# Design review of a minibinder against a DUF1849 family protein

The target was a DUF1849 family protein from Rhodobacterales, and the sequence used may represent one domain of it. The binding site spread across β-strands and adjoining loops, mixing nonpolar and charged side chains.

Target sequence: MARLAHSIARHLTLLASAGGVIGVAAMAQAAQITPPAGCEAFLTVQSRGCMVSHYWTCEGDAAGEHWRLSLDVDGPMSLSHTDREFRWLESLDLRTGLRSRLVQPEIDPASLSELLETGRDSFTFSLSVSEGDAPFTRDYSGFDALTGDTVEIDGEVLARTEFAYTETTPDGARSTVGNQYVSPSLRMFFGGTETLTLPSGEEISYDASPVDFARPNEAGFLNALPLYDCGDVLS

The starting design was a helical minibinder of 82 residues: MRKKMEELLDELVNSGLPGEESHFARQYMRKKFGKEFEELKDELIDFEKTVEKMIEEDKNDPKMKNLLEWILEIYEMYEERK

Structure prediction before any mutation:
């Protein structure tokens, strides 16, 4: 069993699981992740569905690029890298080993600028996807559109979107439809209520909407644990 | 049930994006298959080996290697709680 049980770089305390008053305070302090070396974290987002995400920028990256680490109760699950247009430059599924990279040039690049300026952005692009073997191509076609609604969540003003896209591989196609949220000031998308339809026709619906936002020096910034919907959905 | 579960999981892996879609797919699988999914997950998923393989693939990319090593440190925190 190749667990992490023998790592000598052990952490002293994780407060994620429980706590009385003293234990909760100590566990909360020790339950924060440290920022990546050479990078500066700027946002933590707690979402529906028992997920927490942390965002940072790194020295040497082009302006507007950022990285995202998403975690569930069992730890890190995905790492992604996006640019100022929120194109999916690179993504890693840390549980399966699946890696993707944007194939450039695109037929029709995703453009957050076009979405914000015109209210709609169609896109057609491909990702090169691999698990360390020979890569295959996943083709995307779809759109994002502003609905005209705005919401305020934890002090953040977000524009509501609707979207639909199809992903195609040699093994079949799947589609996703739903809504998301966009922060014009952060130039970021956040999840919403989404339905994924698999090639078999199986549907998976979920709510990934943001609930809390924490910036540096705010409570919850870099909190290692997801806080919402963790008791009922995961057990 | 195990065969149907494995077929659906293959479909999710082959057509899914890495990241949060995978998270919600795992939640769906856990809800649909319960203990059988939890047992399969334990048999098939080795986070440390997965990330160590990525680190080796990125040995000539210091920024990515550094981020992946940082992720392993985070994971060790979670494993010590179990």
């Amino acid at each position: 069993m190749a667990r992490l049980a023998h790592s000598i770089a052990r952490h002293l305390t994780l407060l994620a699981s429980a706590g009385g008053v003293i234990g909760v305070a100590a566990m909360a302090q020790a339950a924060q992740i440290t920022p990546p070396a050479g990078c500066e974290a700027f946002l933590t987002v707690q979402s529906r569905g028992c997920m927490v995400s942390h965002y940072w920028t790194c020295e040497g990256d082009a302006a507007g690029e950022h990285w995202r680490l998403s975690l569930d109760v069992d730890g890190p699950m995905s790492l992604s890298h996006t640019d100022r247009e929120f194109r999916w430059l690179e993504s890693l599924d840390l549980r399966t080993g699946l890696r993707s990279r944007l194939v450039q040039p695109e037929i029709d690049p995703a453009s957050l600028s076009e979405l914000l300026e015109t209210g709609r952005d169609s896109f057609t692009f491909s990702l090169s996807v691999s698990e360390g073997d020979a890569p295959f191509t996943r083709d995307y076609s779809g759109f994002d559109a502003l609905t005209g609604d705005t919401v305020e969540i934890d002090g953040e003003v977000l524009a509501r979107t609707e979207f639909a896209y199809t992903e195609t591989t040699p093994d079949g196609a799947r589609s996703t439809v739903g809504n998301q949220y966009v922060s014009p000031s952060l130039r970021m998308f956040f999840g919403g209520t989404e339905t994924l339809t698999l090639p078999s026709g199986e549907e998976i619906s979920y709510d990934a909407s943001p609930v809390d936002f924490a910036r540096p020096n705010e409570a919850g910034f870099l909190n290692a644990l997801p806080l919402y919907d963790c008791g009922d959905v995961l057990s | 049930m195990r065969k149907k579960m494995e077929e659906l999981l293959d479909e999710l892996v082959n057509s899914g994006l890495p990241g949060e879609e995978s998270h919600f797919a795992r939640q769906y699988m856990r809800k649909k298959f319960g203990k059988e999914f939890e047992e399969l997950k334990d048999e098939l998923i080795d986070f440390e080996k997965t990330v160590e393989k990525m680190i080796e693939e990125d040995k000539n990319d210091p920024k990515m290697k550094n981020l992946l090593e940082w992720i392993l440190e985070i994971y060790e925190m979670y494993e010590e709680r179990k």

All structures and binding outcomes here came from computed models of the complex, not from measurement. Each mutant was made from the baseline, the best design so far, and its changes were carried forward only if it improved on that baseline.

## K82I

With K82I in the sequence, predicted affinity was essentially unchanged. The binder's C-terminal Lys82 had formed a salt bridge with target Asp74, whereas isoleucine only grazed target Val73 and Leu225. The bridge may have been worth little, as is common at flexible chain ends, although a new one between binder Glu21 and target Arg174 could have compensated.

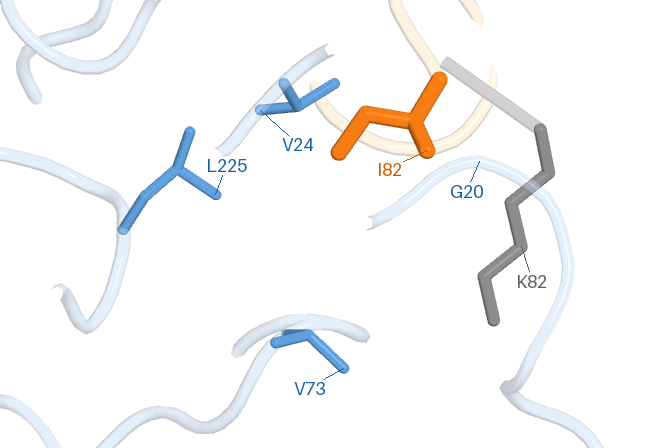
K82I near target Val73 and Leu225, with the old binder laid onto the new pose, the old side chain gray, the new one orange and target residues blue. The close-ups each come from a single predicted structure, whose polar contacts are dashed; some don't hold up in repeat predictions, and the text doesn't count them.

## M54I, L68F and W70R

In models of the complex, the M54I, L68F and W70R mutant bound less favorably than the baseline. Trp70, in binder helix 5, had rested against target Pro35, Pro36, Trp56 and Leu69. Arginine kept the hydrogen bond to the backbone of target Thr34 but packed only against Thr34 and Pro35. Binder Ile54 retained methionine's contacts, and Phe68 met target Leu92, which binder Met64 lost. Placing a charge on a nonpolar patch was a plausible cause, but W70R was never tested alone.

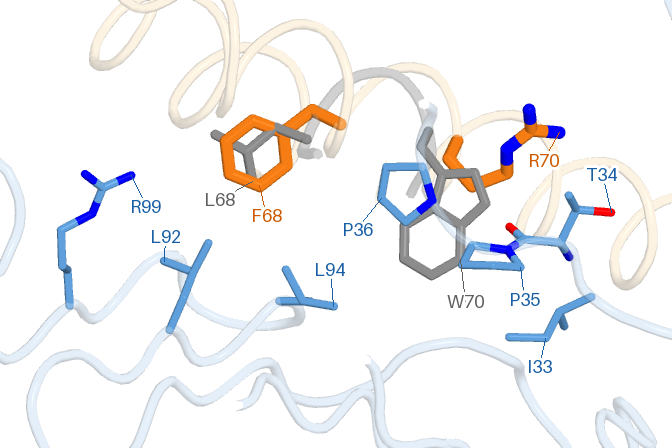
W70R and L68F with target Thr34, Pro35, Pro36, Leu92 and Leu94.

## Q27G, K63Y and E79Q

Under Q27G, K63Y and E79Q, computed affinity hardly moved. Glycine in binder helix 2 gave up a hydrogen bond to the backbone of target Gly49 and contact with Val233. Binder Tyr63 traded a salt bridge with target Asp61 for packing against Cys58 and Trp67, plus a hydrogen bond to the latter. Binder position 79 was peripheral. The losses and gains may have cancelled.

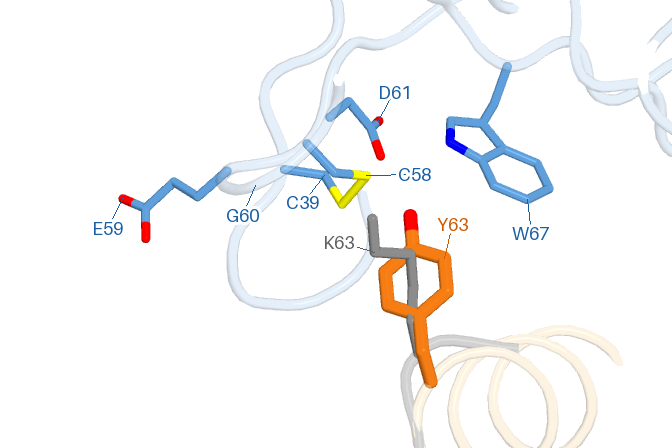
K63Y with target Cys58, Asp61 and Trp67.

## E48G, Y78N and K82Q

Once E48G, Y78N and K82Q were introduced, expected affinity stayed about the same. Tyr78, late in binder helix 5, had covered target Leu71, Val73 through Pro76, Ala224 and Leu225. Asparagine offered only a hydrogen bond to the backbone of target Asp74. The salt bridge from binder position 82 also went, while position 48 had little contact to lose. New contacts from binder Phe47 and Thr50 did not clearly explain why so much packing could be spared.

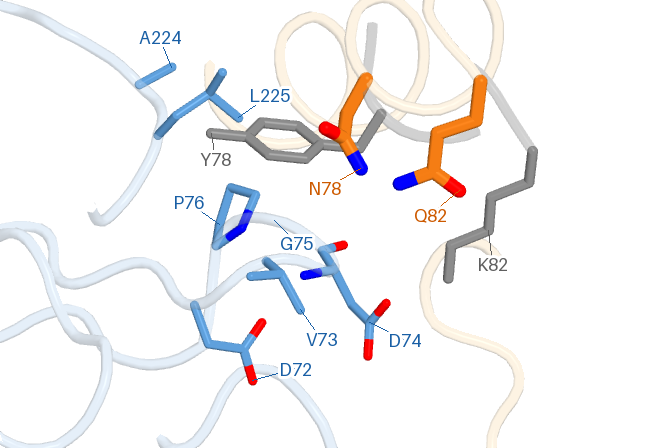
Y78N and K82Q with target Val73, Asp74, Pro76, Ala224 and Leu225.

## E48D, I74L and E80Q

The E48D, I74L and E80Q mutant was modelled to bind about as favorably as the baseline. Leu74, in binder helix 5, lay against target Ile33 and Pro76 just as isoleucine had, consistent with their similar size and chemistry. The other two changes removed only glancing contacts.

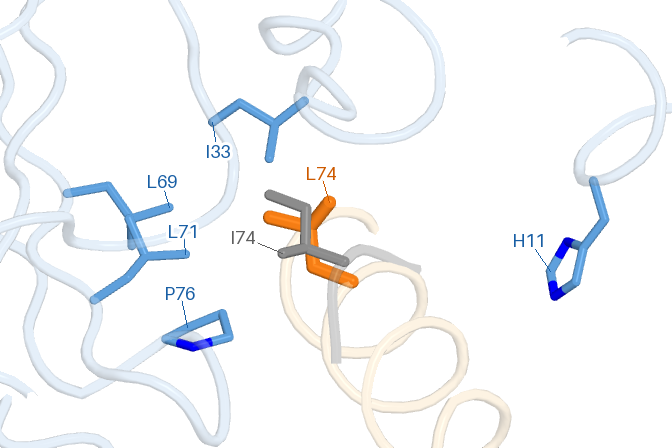
I74L with target Ile33, Leu69, Leu71 and Pro76.

## I74F

Under I74F, predicted affinity held level. The ring kept target Ile33 and Pro76 and also reached Leu71 and Ala224. Elsewhere, binder Gly16 lost its backbone hydrogen bond to target Arg138, and binder Phe24 lost touch with target Met51. The site evidently had room for an aromatic side chain, but filling it brought no net benefit.

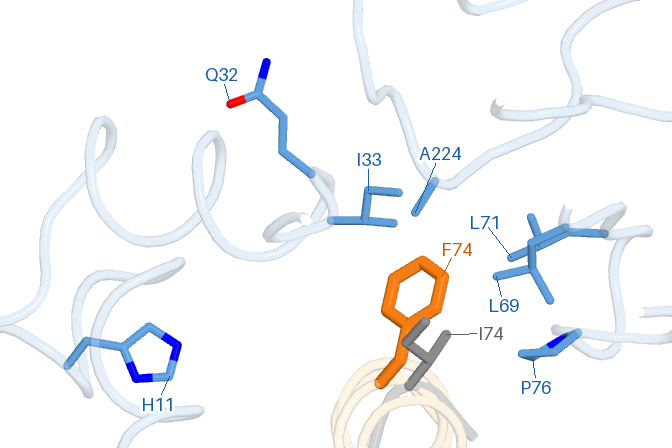
I74F with target Ile33, Leu71, Pro76 and Ala224.

## F24M, M77I and E79P

With F24M, M77I and E79P in place, computed affinity was much as before. In binder helix 2, Met24 preserved phenylalanine's contacts with target Gly49, Tyr206 and Ala208 while dropping Met51 and Asp207, so a flexible nonpolar side chain seemed adequate. Binder positions 77 and 79 remained marginal. Proline usually disrupts a helix, but perhaps mattered little so near the C-terminus.

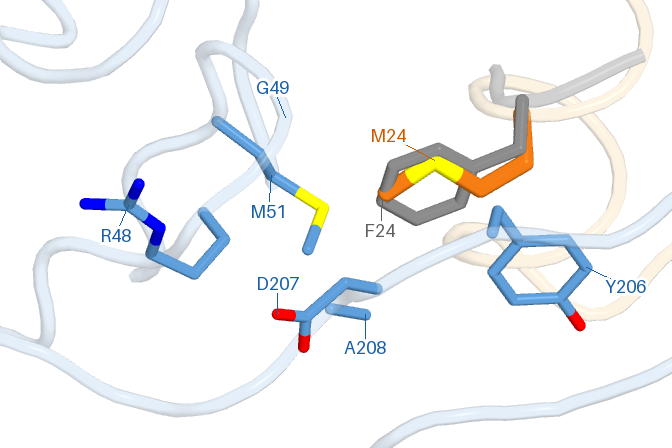
F24M with target Gly49, Met51, Tyr206, Asp207 and Ala208.

## N14S, F47V and L68R

In the predicted complex, the N14S, F47V and L68R mutant bound far less favorably than the baseline. Phe47, in binder helix 4, had leaned on target Pro76 and Leu94, and the shorter valine reached neither. Binder Leu68 had skirted target Leu92 and Leu94, while arginine found no stable partner. Nearby, binder Met64 lost target Trp67 and Leu92. Binder Ser14 stayed at the fringe.

Shrinking one nonpolar side chain and making another charged may have unsettled the packing around these target leucines. None of the three changes was isolated, so their shares in the loss remained unknown.

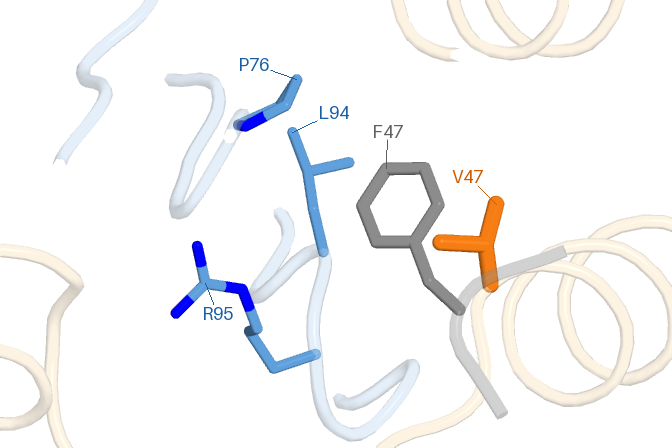
F47V with target Pro76, Leu94 and Arg95.

## I74N

Under I74N, modelled affinity did not shift appreciably. Asparagine stayed against target Ile33 but lost Pro76. Since isoleucine, leucine, phenylalanine and asparagine all fared alike, binder position 74 appeared to demand neither a particular size nor a nonpolar side chain.

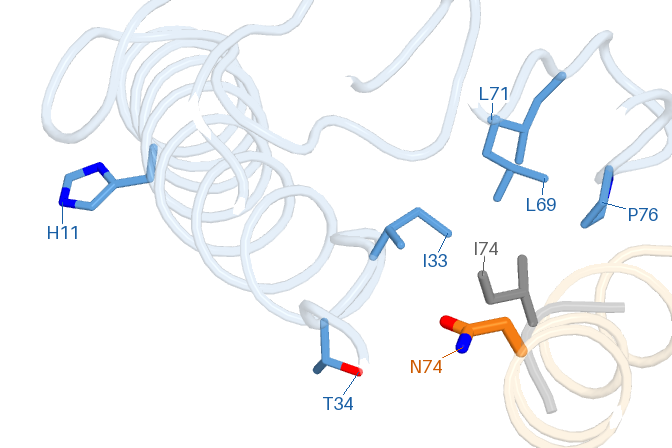
I74N with target Ile33, Thr34, Leu71 and Pro76.

## W70I

Once W70I was made, predicted affinity remained about the same. Isoleucine held only target Pro36, giving up Pro35, Trp56, Leu69 and the hydrogen bond to Thr34. Tryptophan therefore looked dispensable, which suggested that the earlier mutant containing W70R had suffered from the charge or its companion changes more than from losing the ring.

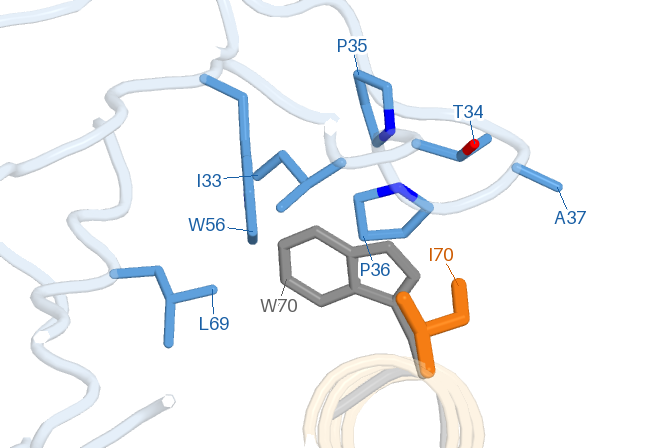
W70I with target Thr34, Pro35, Pro36, Trp56 and Leu69.

## L8V, P18L and W70F

In the models, the L8V, P18L and W70F mutant bound about as well as the baseline. Binder Phe70 covered target Thr34, Pro35, Pro36 and Trp56 without tryptophan's hydrogen bond, again implying that this bond was optional. Val8, in binder helix 1, still met target Glu202. In the following binder loop, Leu18 gained contact with target Leu98, with no evident benefit.

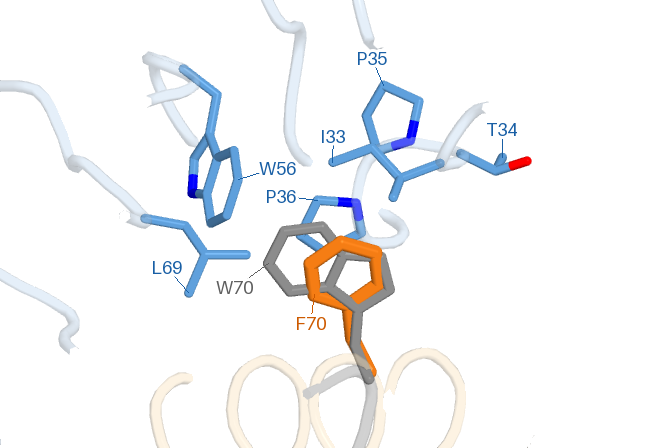
W70F with target Thr34, Pro35, Pro36 and Trp56.

## E20Q

Under E20Q, expected affinity stayed level. Glu20, in binder helix 2, had formed a salt bridge with target Arg68. Glutamine kept the packing against target Met51 and Arg68 and hydrogen-bonded to Ser53 instead. A neutral side chain of similar shape apparently served as well as the charged one.

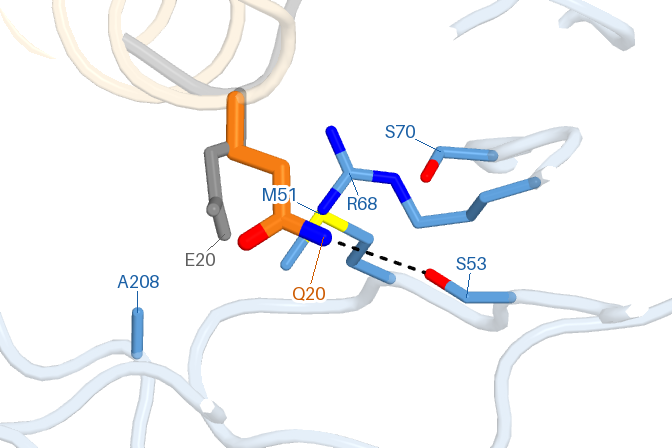
E20Q with target Met51, Ser53 and Arg68.

## L67F

With L67F in the sequence, predicted affinity was higher, and this mutant replaced the starting design as the baseline. Leu67, in binder helix 5, had touched target Pro36 and Trp67. Phenylalanine kept both and extended to target Cys39, Trp56, Cys58 and Leu79. The larger, flat ring probably filled this pocket of aromatic, aliphatic and sulfur-containing side chains more completely. Because the change was made alone, the gain could be assigned to it.

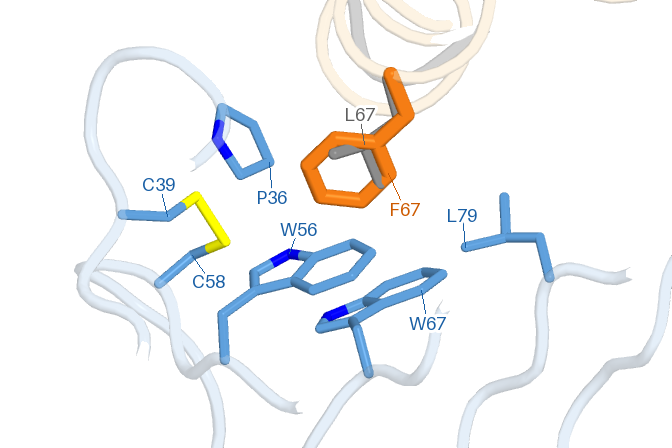
L67F with target Pro36, Cys39, Trp56, Cys58, Trp67 and Leu79.

## K41I, K63E and R81H

The K41I, K63E and R81H mutant was computed to bind about as favorably as the new baseline. At binder position 63, the salt bridge to target Asp61 became a close approach of two negative charges, while positions 41 and 81 had scarcely engaged the target. Together with the earlier tyrosine substitution, the tolerated reversal suggested that this bridge contributed little, perhaps because water screened it.

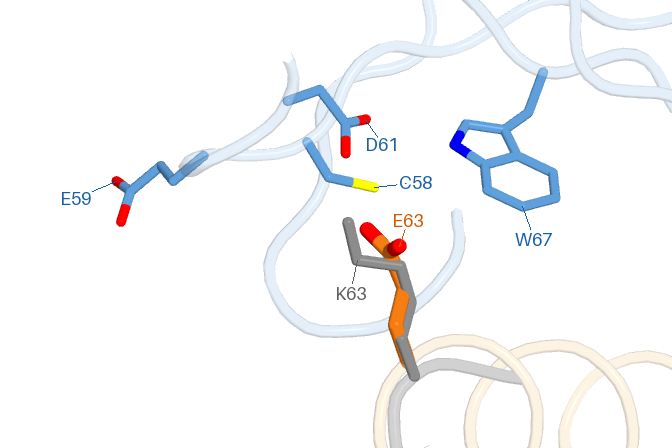
K63E with target Glu59, Asp61 and Trp67.

## N14K, R26L and D58N

Under N14K, R26L and D58N, predicted affinity showed no clear movement. Lys14, in binder helix 1, gained a salt bridge to target Asp171. Replacing binder Arg26 removed a bridge to target Asp93, but also an unfavorable approach to target Arg95. Target Arg99 lost its bridges to binder Glu57 and Asp58, and formed a hydrogen bond with the new Asn58. These electrostatic effects may have roughly balanced.

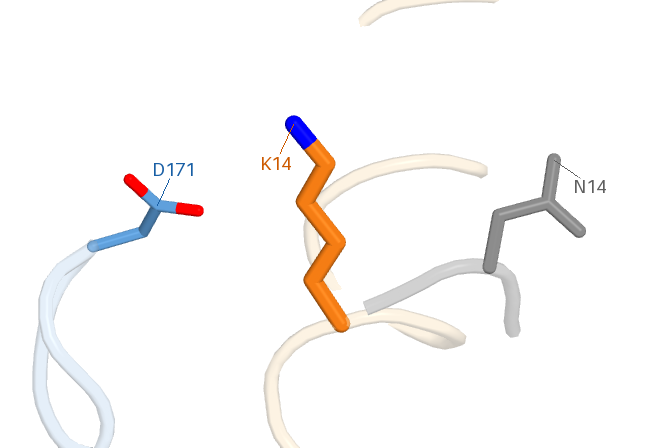
N14K with target Asp171, the old binder laid onto the new pose.

## P18Q, R30I and R81M

Once P18Q, R30I and R81M were added, computed affinity was higher, and all three joined L67F in the baseline. In the binder loop between helices 1 and 2, Pro18 had only brushed the target. Glutamine lay against target Leu98 and hydrogen-bonded to Ser100, Arg138 and the backbone of Ser91. The neighboring binder residues Ser15 and Leu17 gained packing against target Arg174 and Leu196, respectively.

Binder Ile30 lost arginine's hydrogen bonds to the backbone of target Val233 and Leu234, and binder Met81 remained peripheral. Gln18 was thus the likeliest contributor, since its amide could donate and accept hydrogen bonds as the leucine tried earlier could not, but no mutant isolated it.

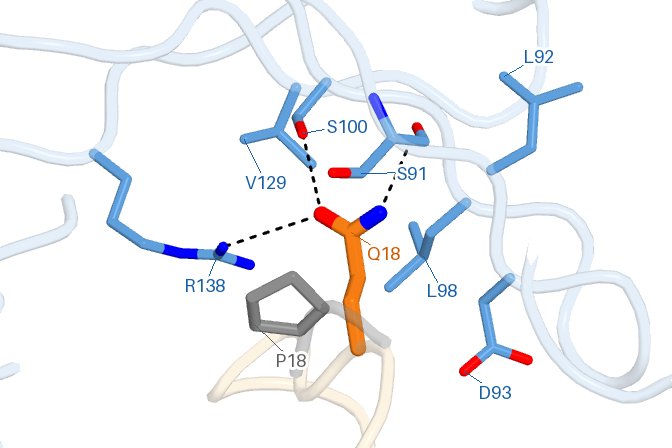
P18Q with target Ser91, Leu98, Ser100 and Arg138.

## K4E

In the modelled complex, the K4E mutant bound about as favorably as the baseline and was not kept. Neither lysine nor glutamate at this position in binder helix 1 made lasting contact with the target, which probably explained the indifference to charge.

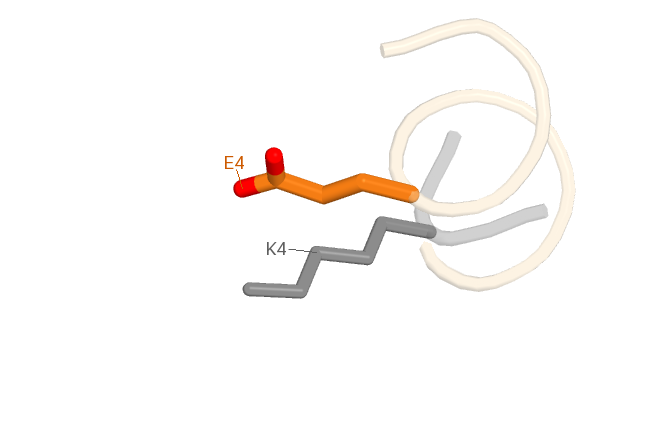
K4E, with no target residue close enough to be drawn.

## The final design

The best design overall carried P18Q, R30I, L67F and R81M. It was predicted to bind better than the starting design, and its interface was modelled with confidence.

Final sequence: MRKKMEELLDELVNSGLQGEESHFARQYMIKKFGKEFEELKDELIDFEKTVEKMIEEDKNDPKMKNFLEWILEIYEMYEEMK

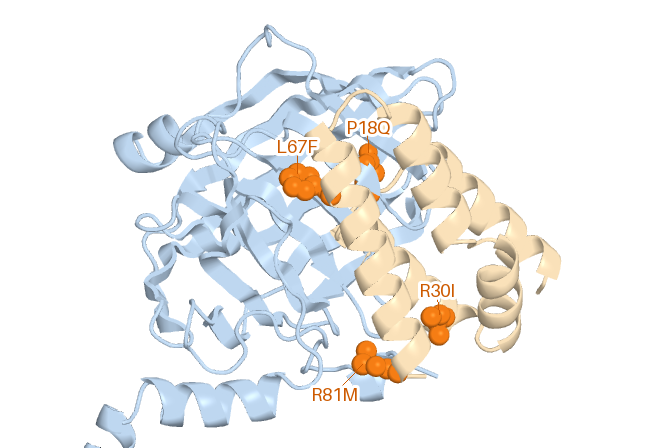
The whole final complex, with the target pale blue, the binder pale orange and side chains that differ from the start as orange spheres.

## What the predictions favored

The clearest preference was for phenylalanine at binder position 67, in the pocket around target Trp56, Cys58 and Trp67. With less certainty, the predictions favored a hydrogen-bonding side chain such as glutamine at binder position 18, facing target Ser91, Ser100 and Arg138.

They also favored preserving the nonpolar face of binder helices 4 and 5: a bulky Phe47, an uncharged Leu68, and tryptophan, phenylalanine or isoleucine at position 70. Both mutants with weaker predicted binding put arginine on this face and lost the contact between binder Met64 and target Leu92. Arginine at binder position 68 or 70 and a small residue at 47 were therefore the choices to avoid, although each was seen only alongside other changes.

Binder positions 20, 24, 63, 74, 78 and 82 touched the target but tolerated substitution, and individual salt bridges appeared to matter little. Extra contact alone did not ensure a predicted gain: phenylalanine reached more of the target at both binder positions 67 and 74, yet the models rewarded it only in the tryptophan-lined pocket facing position 67.